Mutating a nanobody against a DUF2867 domain-containing protein

The target is a DUF2867 domain-containing protein from Actinomycetota: MEQLSYIDEHVIRIDAPPSRVWDGLRHYVDGFLRSAEHNALGFLLGARPRAGFAIGGVDPEMQLTLTGQHRFSRYELVFELAEARDGGTQLRAQTYADFPGLRGRIYRALVIGTRGHVVATNHILHSVKRQIVGKH

The starting binder is a nanobody, numbered sequentially along its chain: QVQLVESGGGLVQPGGSLRLSCVASGFTISNYLINWFRQAPGKEREFVAGVRGGGSTTYYADSVKGRFTVSRDDAKNTVYLQMNSLKPEDTGVYYCKRPGDSDDLYLWGQGTQVTVSS

This is the structural model for those sequences.
């Protein structure tokens, strides 16, 4: 029914078991959603929800799906956890989005074509890692 | 044994159609995002399509959007990839993958070969 395009994915490894990575991811996302409610850019883009994302699906210790839309795009950000061979966790972020119309295609070129989403996605992944393994 | 087994590949002319099946055993697919990937000789594996648990949300690579349809049948524990308007660039080995699998575990089975050639 709903159909989105695959954009890309990024992965990092975190030296912690999936249960700890899951807790860190949930903690980060909950904080992010609270702080983003007042984001002026999201407001100007007409983001729904206002925070830019809502939790769209939860499979504990395996997958967390965030969904959202604004006037130029409908999108999902899917986090997958996988146990690595060495006992750590691979945290993968997958980006799916639709960019309807000419305005959507222009917006896609400005955001995806300039790799702005890559910077944002990697920031999220590394922020989650920092919360779990600390600043040592 | 947890596994996904791909089938339905074959030789087809450009513009033709094929339907691939991915049968799961050792687990139930009902809560998983199941993805299809493909790999042509000398190229990296690339994402093709995926279907989220609950059945309503589907995802496609731009190169196949509008031509391929992914679906699931939870009662048969199976995911399908309907491939229409096939092109030579669609040639490759098609794999399905369960989310949460580590790439290091090589849970990519043997796959099913799709060849689009006149």
């Amino acid at each position: 029914m709903e159909q989105l395009s695959y954009i890309d994915e990024h992965v990092i490894r975190i030296d912690a078991p999936p249960s700890r990575v899951w807790d860190g991811l949930r903690h980060y996302v909950d904080g992010f959603l609270r702080s983003a409610e007042h984001n002026a850019l999201g407001f100007l883009l007409g983001a729904r929800p206002r925070a830019g994302f809502a939790i769209g699906g939860v499979d504990p210790e395996m997958q967390l799906t965030l969904t959202g839309q604004h006037r130029f795009s409908r999108y999902e950000l899917v986090f997958e956890l996988a146990e690595a061979r060495d006992g750590g966790t691979q945290l993968r972020a997958q980006t799916y989005a639709d960019f309807p119309g000419l305005r959507g295609r222009i917006y896609r070129a400005l955001v995806i074509g300039t790799r702005g989403h890559v910077v944002a996605t990697n920031h999220i992944l590394h922020s989650v890692k920092r919360q779990i393994v600390g600043k040592h | 044994q947890v596994q996904l087994v791909e089938s339905g590949g074959g030789l087809v002319q450009p513009g033709g159609s094929l339907r691939l099946s991915c049968v799961a055993s050792g687990f139930t697919i009902s809560n998983y995002l199941i993805n299809w990937f493909r790999q042509a000789p000398g190229k990296e594996r690339e994402f093709v399509a995926g279907v989220r648990g609950g059945g309503s949300t589907t995802y496609y690579a731009d190169s196949v959007k509008g031509r391929f349809t992914v679906s699931r049948d939870d009662a048969k524990n199976t995911v399908y990839l309907q491939m229409n308007s096939l092109k030579p660039e669609d040639t490759g080995v098609y794999y399905c993958k369960r989310p949460g699998d580590s790439d290091d575990l090589y849970l990519w089975g043997q796959g099913t070969q799709v060849t689009v050639s006149s």

Every structure and outcome here comes from computer prediction, and none from a laboratory measurement.

Q: Round 1 mutates serine 56 to glycine in the binder's CDR2 loop. Ser56 shares a backbone hydrogen bond with target Glu2. Is predicted binding better or worse than at the start?

A: Worse, so the starting design stays. The variant cannot be placed reliably on the target. Glycine can make the same bond, but its flexibility may unsettle the backbone that presents it.

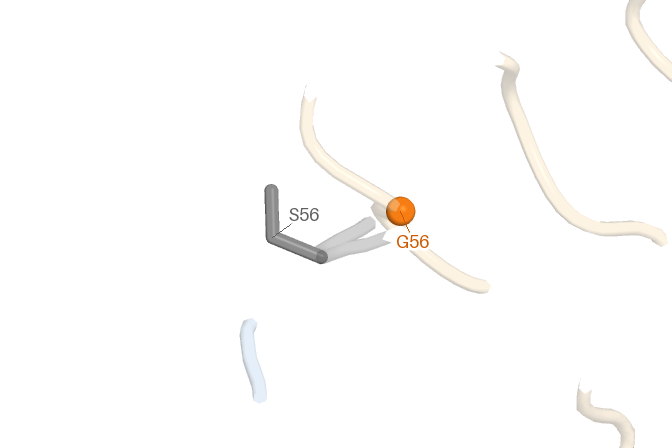
Serine 56 to glycine on the earlier pose, with the old side chain gray, the new residue orange and no target residue (blue in close-ups) near enough to draw. Dashes in these pictures mark polar contacts in a single prediction; the text counts only contacts that most of the models share.

Q: Round 2 mutates threonine 57 to aspartate in CDR2 and aspartate 103 to tyrosine in CDR3. Thr57 grazes target Glu2 and Glu76, and Asp103 forms a salt bridge with target Arg92. How does the modelled interaction change?

A: It is diminished, and no dependable pose emerges. Placing an acid beside two glutamates could be responsible, as could losing the salt bridge.

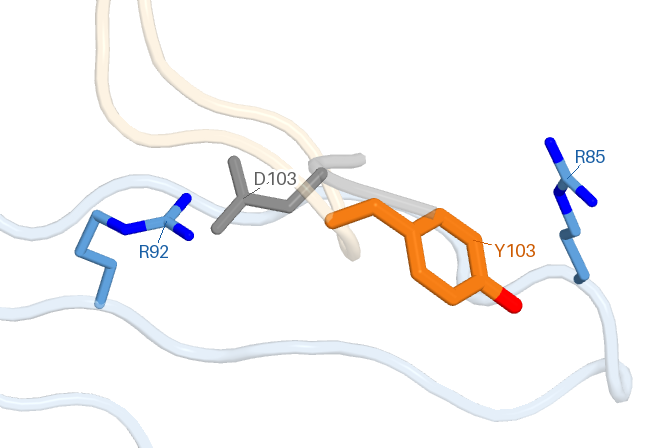
Aspartate 103 to tyrosine, with target Arg85 and Arg92.

Q: Round 3 mutates threonine 57 to serine, beside target Glu2 and Glu76, and serine 102 to threonine, where CDR3 brushes target Ala82, Glu83 and Gln90. Does this strengthen or weaken the predicted complex?

A: It does neither, and the pair is not kept. Ser57 gains a hydrogen bond to target Glu76, binder Tyr32 settles against target Asp59, and Thr102 only grazes the target. The effects may be small or may cancel.

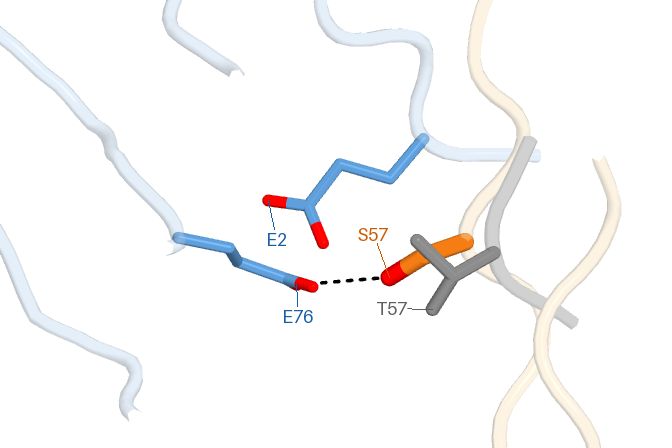
Threonine 57 to serine, with target Glu2 and Glu76.

Q: Round 4 mutates leucine 33 to phenylalanine in CDR1. Leu33 lightly contacts target Gln63, Val78, Gln94 and Tyr96. Does the variant gain or lose predicted affinity?

A: Predicted affinity is lost, and the binder's placement becomes uncertain. The ring is probably too bulky for this partly polar patch.

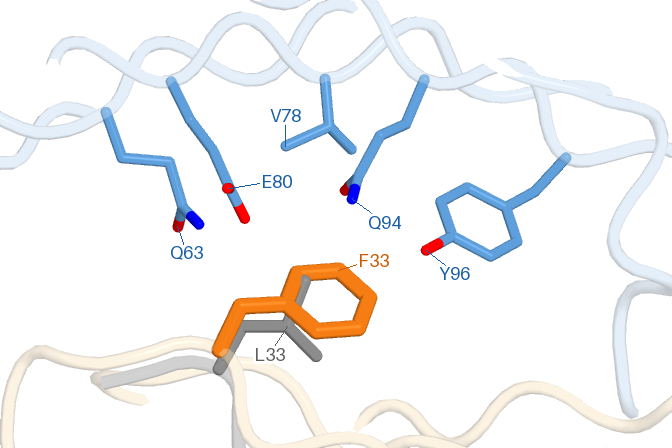
Leucine 33 to phenylalanine, with target Gln63, Val78, Gln94 and Tyr96.

Q: Round 5 mutates serine 56 to phenylalanine and tyrosine 59 to aspartate in CDR2. Ser56 bonds to the backbone of target Glu2. Tyr59 rests against target Leu4, Tyr96 and Glu76, hydrogen bonding to the last. Is expected binding better or worse than for the best design so far?

A: Worse, with no trustworthy pose. Asp59 likely sacrifices the ring's packing and repels target Glu76, though Phe56 may contribute.

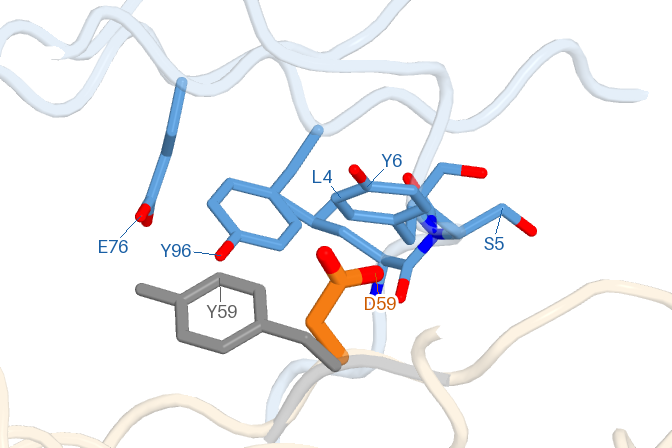
Tyrosine 59 to aspartate on the earlier pose, with target Leu4, Glu76 and Tyr96.

Q: Round 6 mutates serine 102 to asparagine and aspartate 104 to histidine in CDR3. Ser102 skims target Ala82, Glu83 and Gln90, while Asp104 lies against target Arg85. How is the computed interaction altered?

A: It is diminished, and the new contacts cannot be read. Removing a negative charge beside an arginine is a plausible cause, but it is not tested alone.

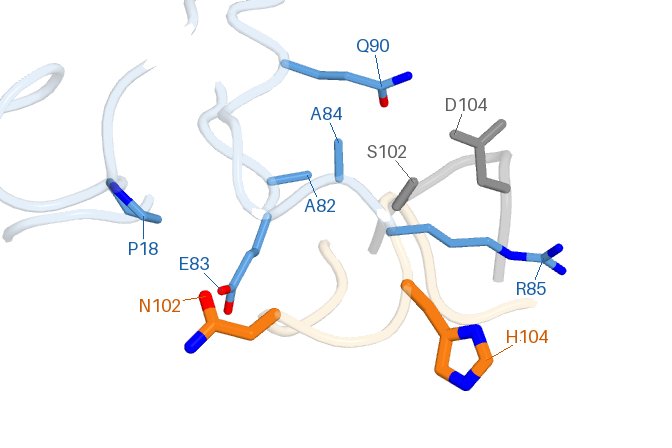
Aspartate 104 to histidine and serine 102 to asparagine on the earlier pose, with target Glu83, Arg85 and Gln90.

Q: Round 7 mutates threonine 57 to asparagine, next to target Glu2 and Glu76, and aspartate 101 to tyrosine, where CDR3 just reaches target Ala82. Does this strengthen or weaken the modelled complex?

A: It weakens it, leaving no clear binding arrangement. Both replacements are larger, so either may crowd the interface.

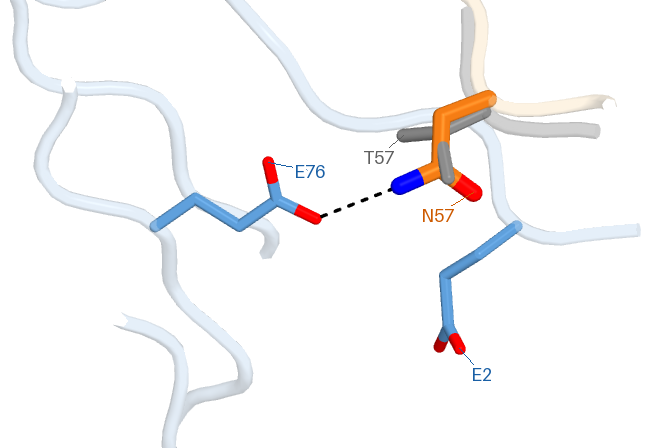
Threonine 57 to asparagine, with target Glu2 and Glu76.

Q: Round 8 mutates leucine 33 to proline and leucine 105 to tyrosine. Leu33 grazes the patch around target Gln63 and Tyr96, while Leu105 in CDR3 has no lasting target contact. Is predicted affinity lost, preserved or gained?

A: It is lost, and the pose is unresolved. Proline may distort the backbone at the end of CDR1, although Tyr105 could also matter.

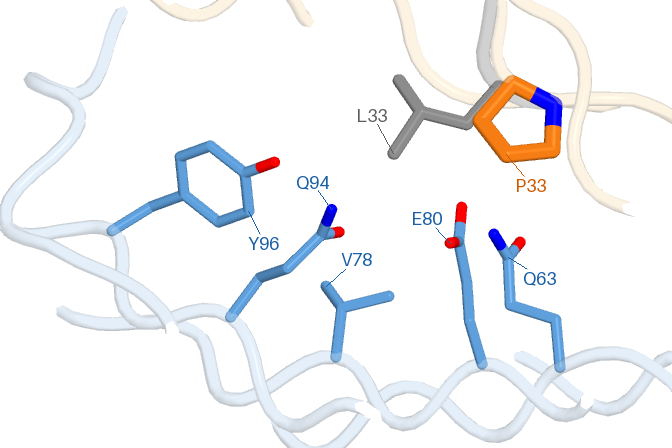
Leucine 33 to proline on the earlier pose, with target Gln63, Val78 and Tyr96.

Q: Round 9 mutates aspartate 103 to proline and leucine 105 to phenylalanine. Asp103 pairs with target Arg92, and Leu105 has no consistent partner on the target. Is predicted binding better or worse?

A: Worse, without a reliable placement. Proline removes the charge and restricts the loop's shape, which may explain the result, but its effect cannot be separated from that of Phe105.

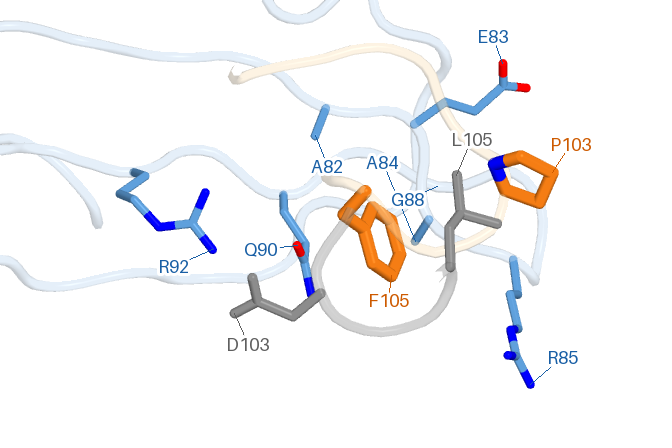
Aspartate 103 to proline and leucine 105 to phenylalanine on the earlier pose, with target Arg85, Gln90 and Arg92.

Q: Round 10 mutates threonine 57 to alanine and leucine 105 to isoleucine. Thr57 brushes target Glu2 and Glu76, while Leu105 makes no regular contact. What happens to the modelled interaction?

A: It is diminished, and no pose is convincing. Binder position 57 may need its hydroxyl group, but such sparse contacts do not really explain the loss.

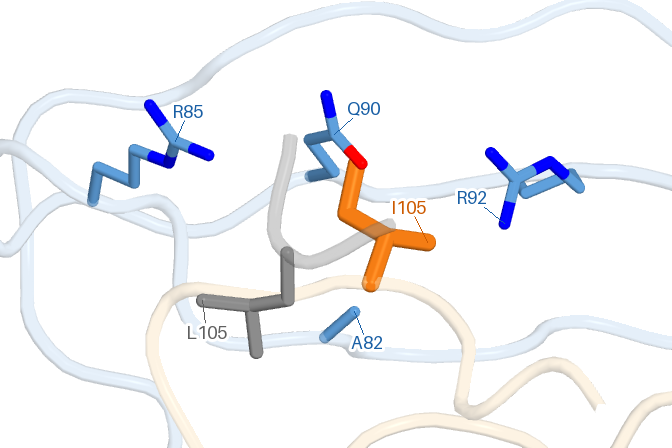
Leucine 105 to isoleucine on the earlier pose, with target Ala82, Arg85, Gln90 and Arg92.

Q: Round 11 mutates glycine 100 to proline in CDR3. Gly100 lightly touches target Leu81, Ala82 and Glu83. Does this strengthen or weaken the predicted complex?

A: It weakens it, and the binder finds no settled position. Proline is rigid and lacks a backbone NH, so it probably keeps the loop from fitting along this target strand.

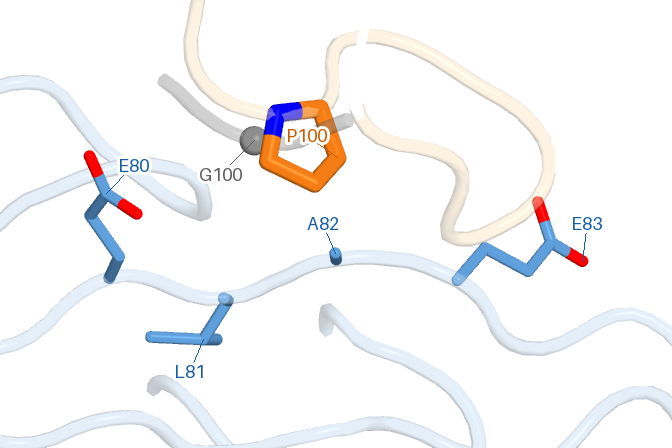
Glycine 100 to proline on the earlier pose, with target Glu80 through Glu83.

Q: Round 12 mutates tyrosine 59 to isoleucine and glycine 100 to serine. Tyr59 sits against target Leu4 and Tyr96 and bonds to Glu76, while Gly100 skims target Leu81 through Glu83. Does the variant gain or lose expected affinity?

A: Expected affinity falls, and the contacts are uncertain. Isoleucine lacks both ring and hydroxyl, and serine allows fewer backbone shapes than glycine. Either could be costly.

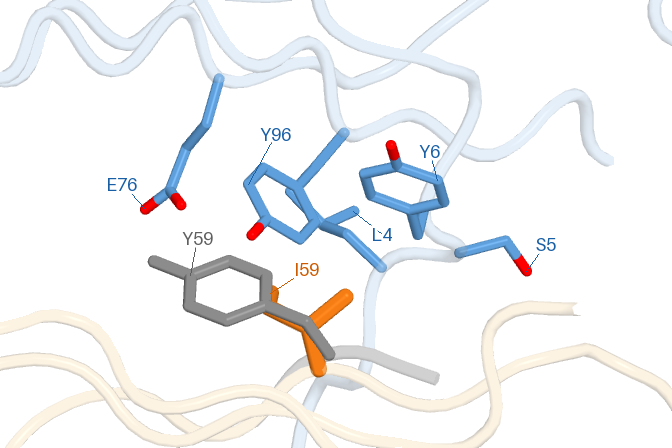
Tyrosine 59 to isoleucine, with target Leu4, Glu76 and Tyr96.

Q: Round 13, still built on the starting design, mutates threonine 57 to serine and aspartate 101 to glycine. Thr57 grazes target Glu2 and Glu76, and Asp101 grazes target Ala82. Is predicted binding better or worse?

A: Better, and this becomes the best design so far. Ser57 hydrogen bonds to target Glu76, and Gly101 brushes target Met62 and Glu83. Binder Arg52 gains a hydrogen bond to the backbone of target Gly56 and contact with target Thr65. Since Ser57 brings no net gain alongside Thr102 in round 3, Gly101 may be helping, perhaps by freeing the loop or removing a charge near an acidic strand. Neither mutation is isolated, however.

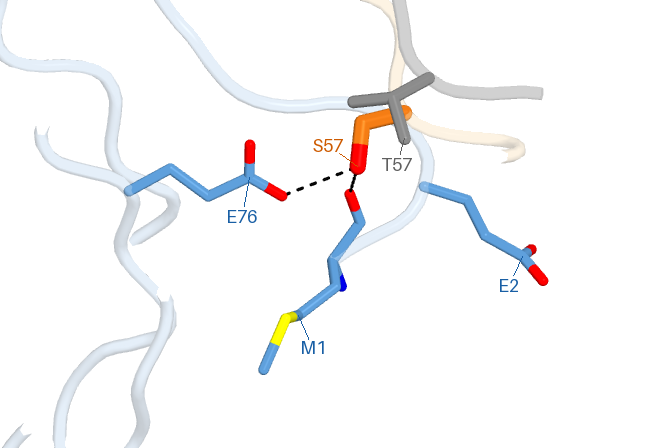
Threonine 57 to serine, with target Met1, Glu2 and Glu76.

Q: Round 14 mutates leucine 33 to asparagine. In the best design so far, Leu33 leans on target Tyr96. How does the computed interaction change?

A: It is greatly enhanced, and Asn33 is carried forward. It sits against target Gln63, while binder Ser56 gains contact with target Met1 and binder Arg52 leaves target Thr65. This single mutation earns the credit. A compact amide likely suits the neighboring glutamines better than leucine, phenylalanine or proline does.

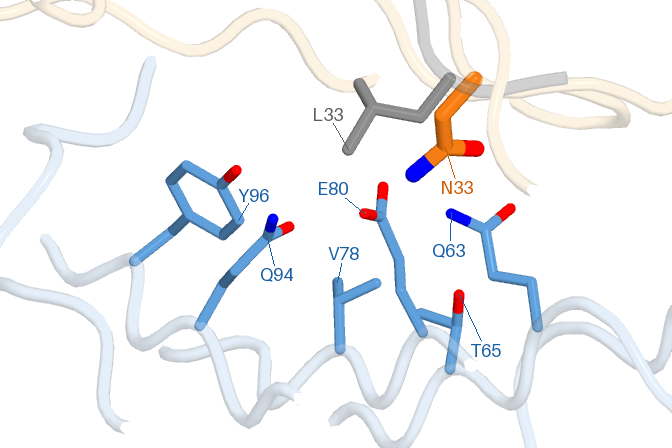
Leucine 33 to asparagine, with target Gln63, Thr65, Gln94 and Tyr96.

Q: Round 15 mutates arginine 52 to tyrosine in CDR2 and glycine 101 to asparagine. Arg52 forms a salt bridge with target Glu76 and bonds to the backbone of target Gly56. Gly101 just reaches target Ala82 and Glu83. Does this strengthen or weaken the modelled complex?

A: It weakens it sharply, with no credible pose, and both mutations are dropped. Tyrosine cannot replace the salt bridge, a likely cause, and Asn101 may also constrain CDR3.

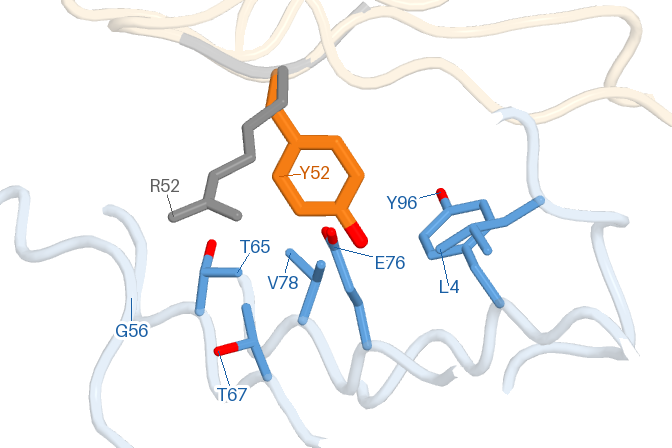
Arginine 52 to tyrosine on the earlier pose, with target Gly56, Thr65 and Glu76.

Q: Round 16 mutates tyrosine 59 to asparagine and glycine 100 to phenylalanine. Tyr59 still engages target Leu4, Glu76 and Tyr96, and Gly100 grazes target Met62 and Leu81. Is predicted affinity lost, preserved or gained?

A: Much of it is lost, so neither mutation is kept. The pose is undetermined. Asparagine is probably too short to reproduce tyrosine's contacts, and phenylalanine may not fit where glycine approaches the target.

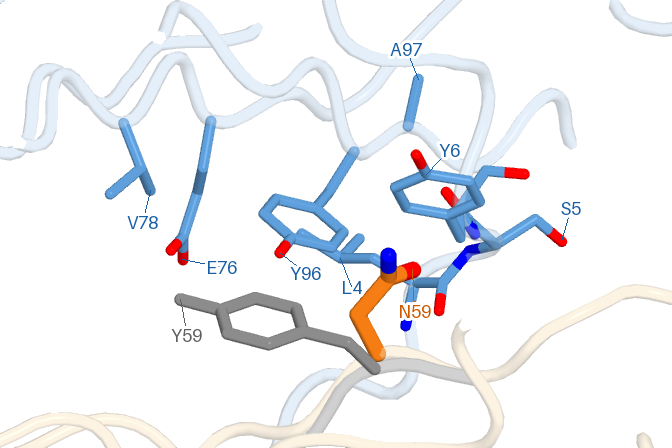
Tyrosine 59 to asparagine on the earlier pose, with target Leu4, Glu76 and Tyr96.

Q: Round 17 mutates tyrosine 32 to leucine in CDR1 and aspartate 103 to glutamate. Tyr32 rests on target Asp59 and Met62, while Asp103 now only brushes target Glu83. Is predicted binding better or worse than for the best design so far?

A: Better, and both are kept. Leu32 retains the contact with target Asp59. Glu103 makes a backbone hydrogen bond with target Glu83, and lies against and bonds to target Gln90. Binder Asn33 and Gly100 gain hydrogen bonds through their backbones to target Gln63 and Leu81 respectively, and binder Asp104 meets target Arg85. The longer acid may help align CDR3 with the target strand, though Leu32 could share the credit.

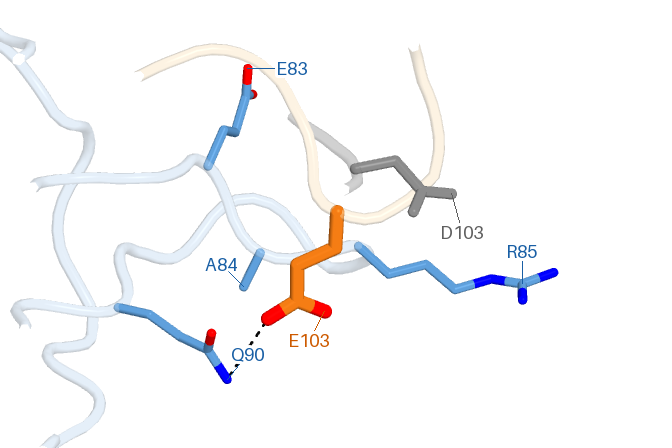
Aspartate 103 to glutamate, with target Glu83, Ala84, Arg85 and Gln90.

The best design overall carries Leu32, Asn33, Ser57, Gly101 and Glu103. Its interface is modelled with confidence, and it is predicted to bind far better than the start.

Its sequence is: QVQLVESGGGLVQPGGSLRLSCVASGFTISNLNINWFRQAPGKEREFVAGVRGGGSSTYYADSVKGRFTVSRDDAKNTVYLQMNSLKPEDTGVYYCKRPGGSEDLYLWGQGTQVTVSS

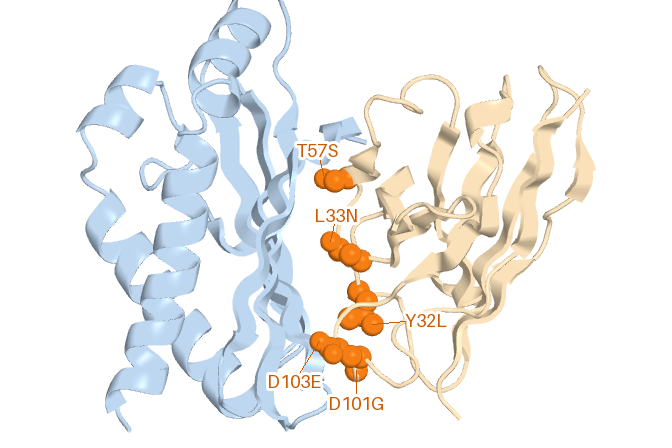
The whole final complex, with the target pale blue, the binder pale orange and side chains that differ from the start as orange spheres.

Against this target, the predictions favor backbone pairing along two stretches. Binder Thr58 and Tyr60 pair with target Glu2, Leu4 and Tyr6, while binder Gly100, Gly101 and Glu103 pair with target Leu81 and Glu83. Glycines at 100 and 101 appear to suit that close approach.

Among side chains, they favor surrounding target Glu76 with a positive Arg52, a small hydroxyl-bearing Ser57 and an aromatic, hydrogen-bonding Tyr59. The clearest single gain is a compact polar residue at binder position 33, facing target Gln63. Binder Phe47 covers target Tyr6 and Tyr96, and binder Asp62, Lys97 and Asp104 form salt bridges with target Arg108, Glu80 and Arg85 respectively, although no round isolates their contributions.

The predictions disfavor phenylalanine at binder position 33, glycine at 56 and proline at 100. Less directly, because the mutations come in pairs, they argue against replacing Arg52, Tyr59 or Leu105, adding bulk at 100 or 101, and removing the acids at 103 and 104.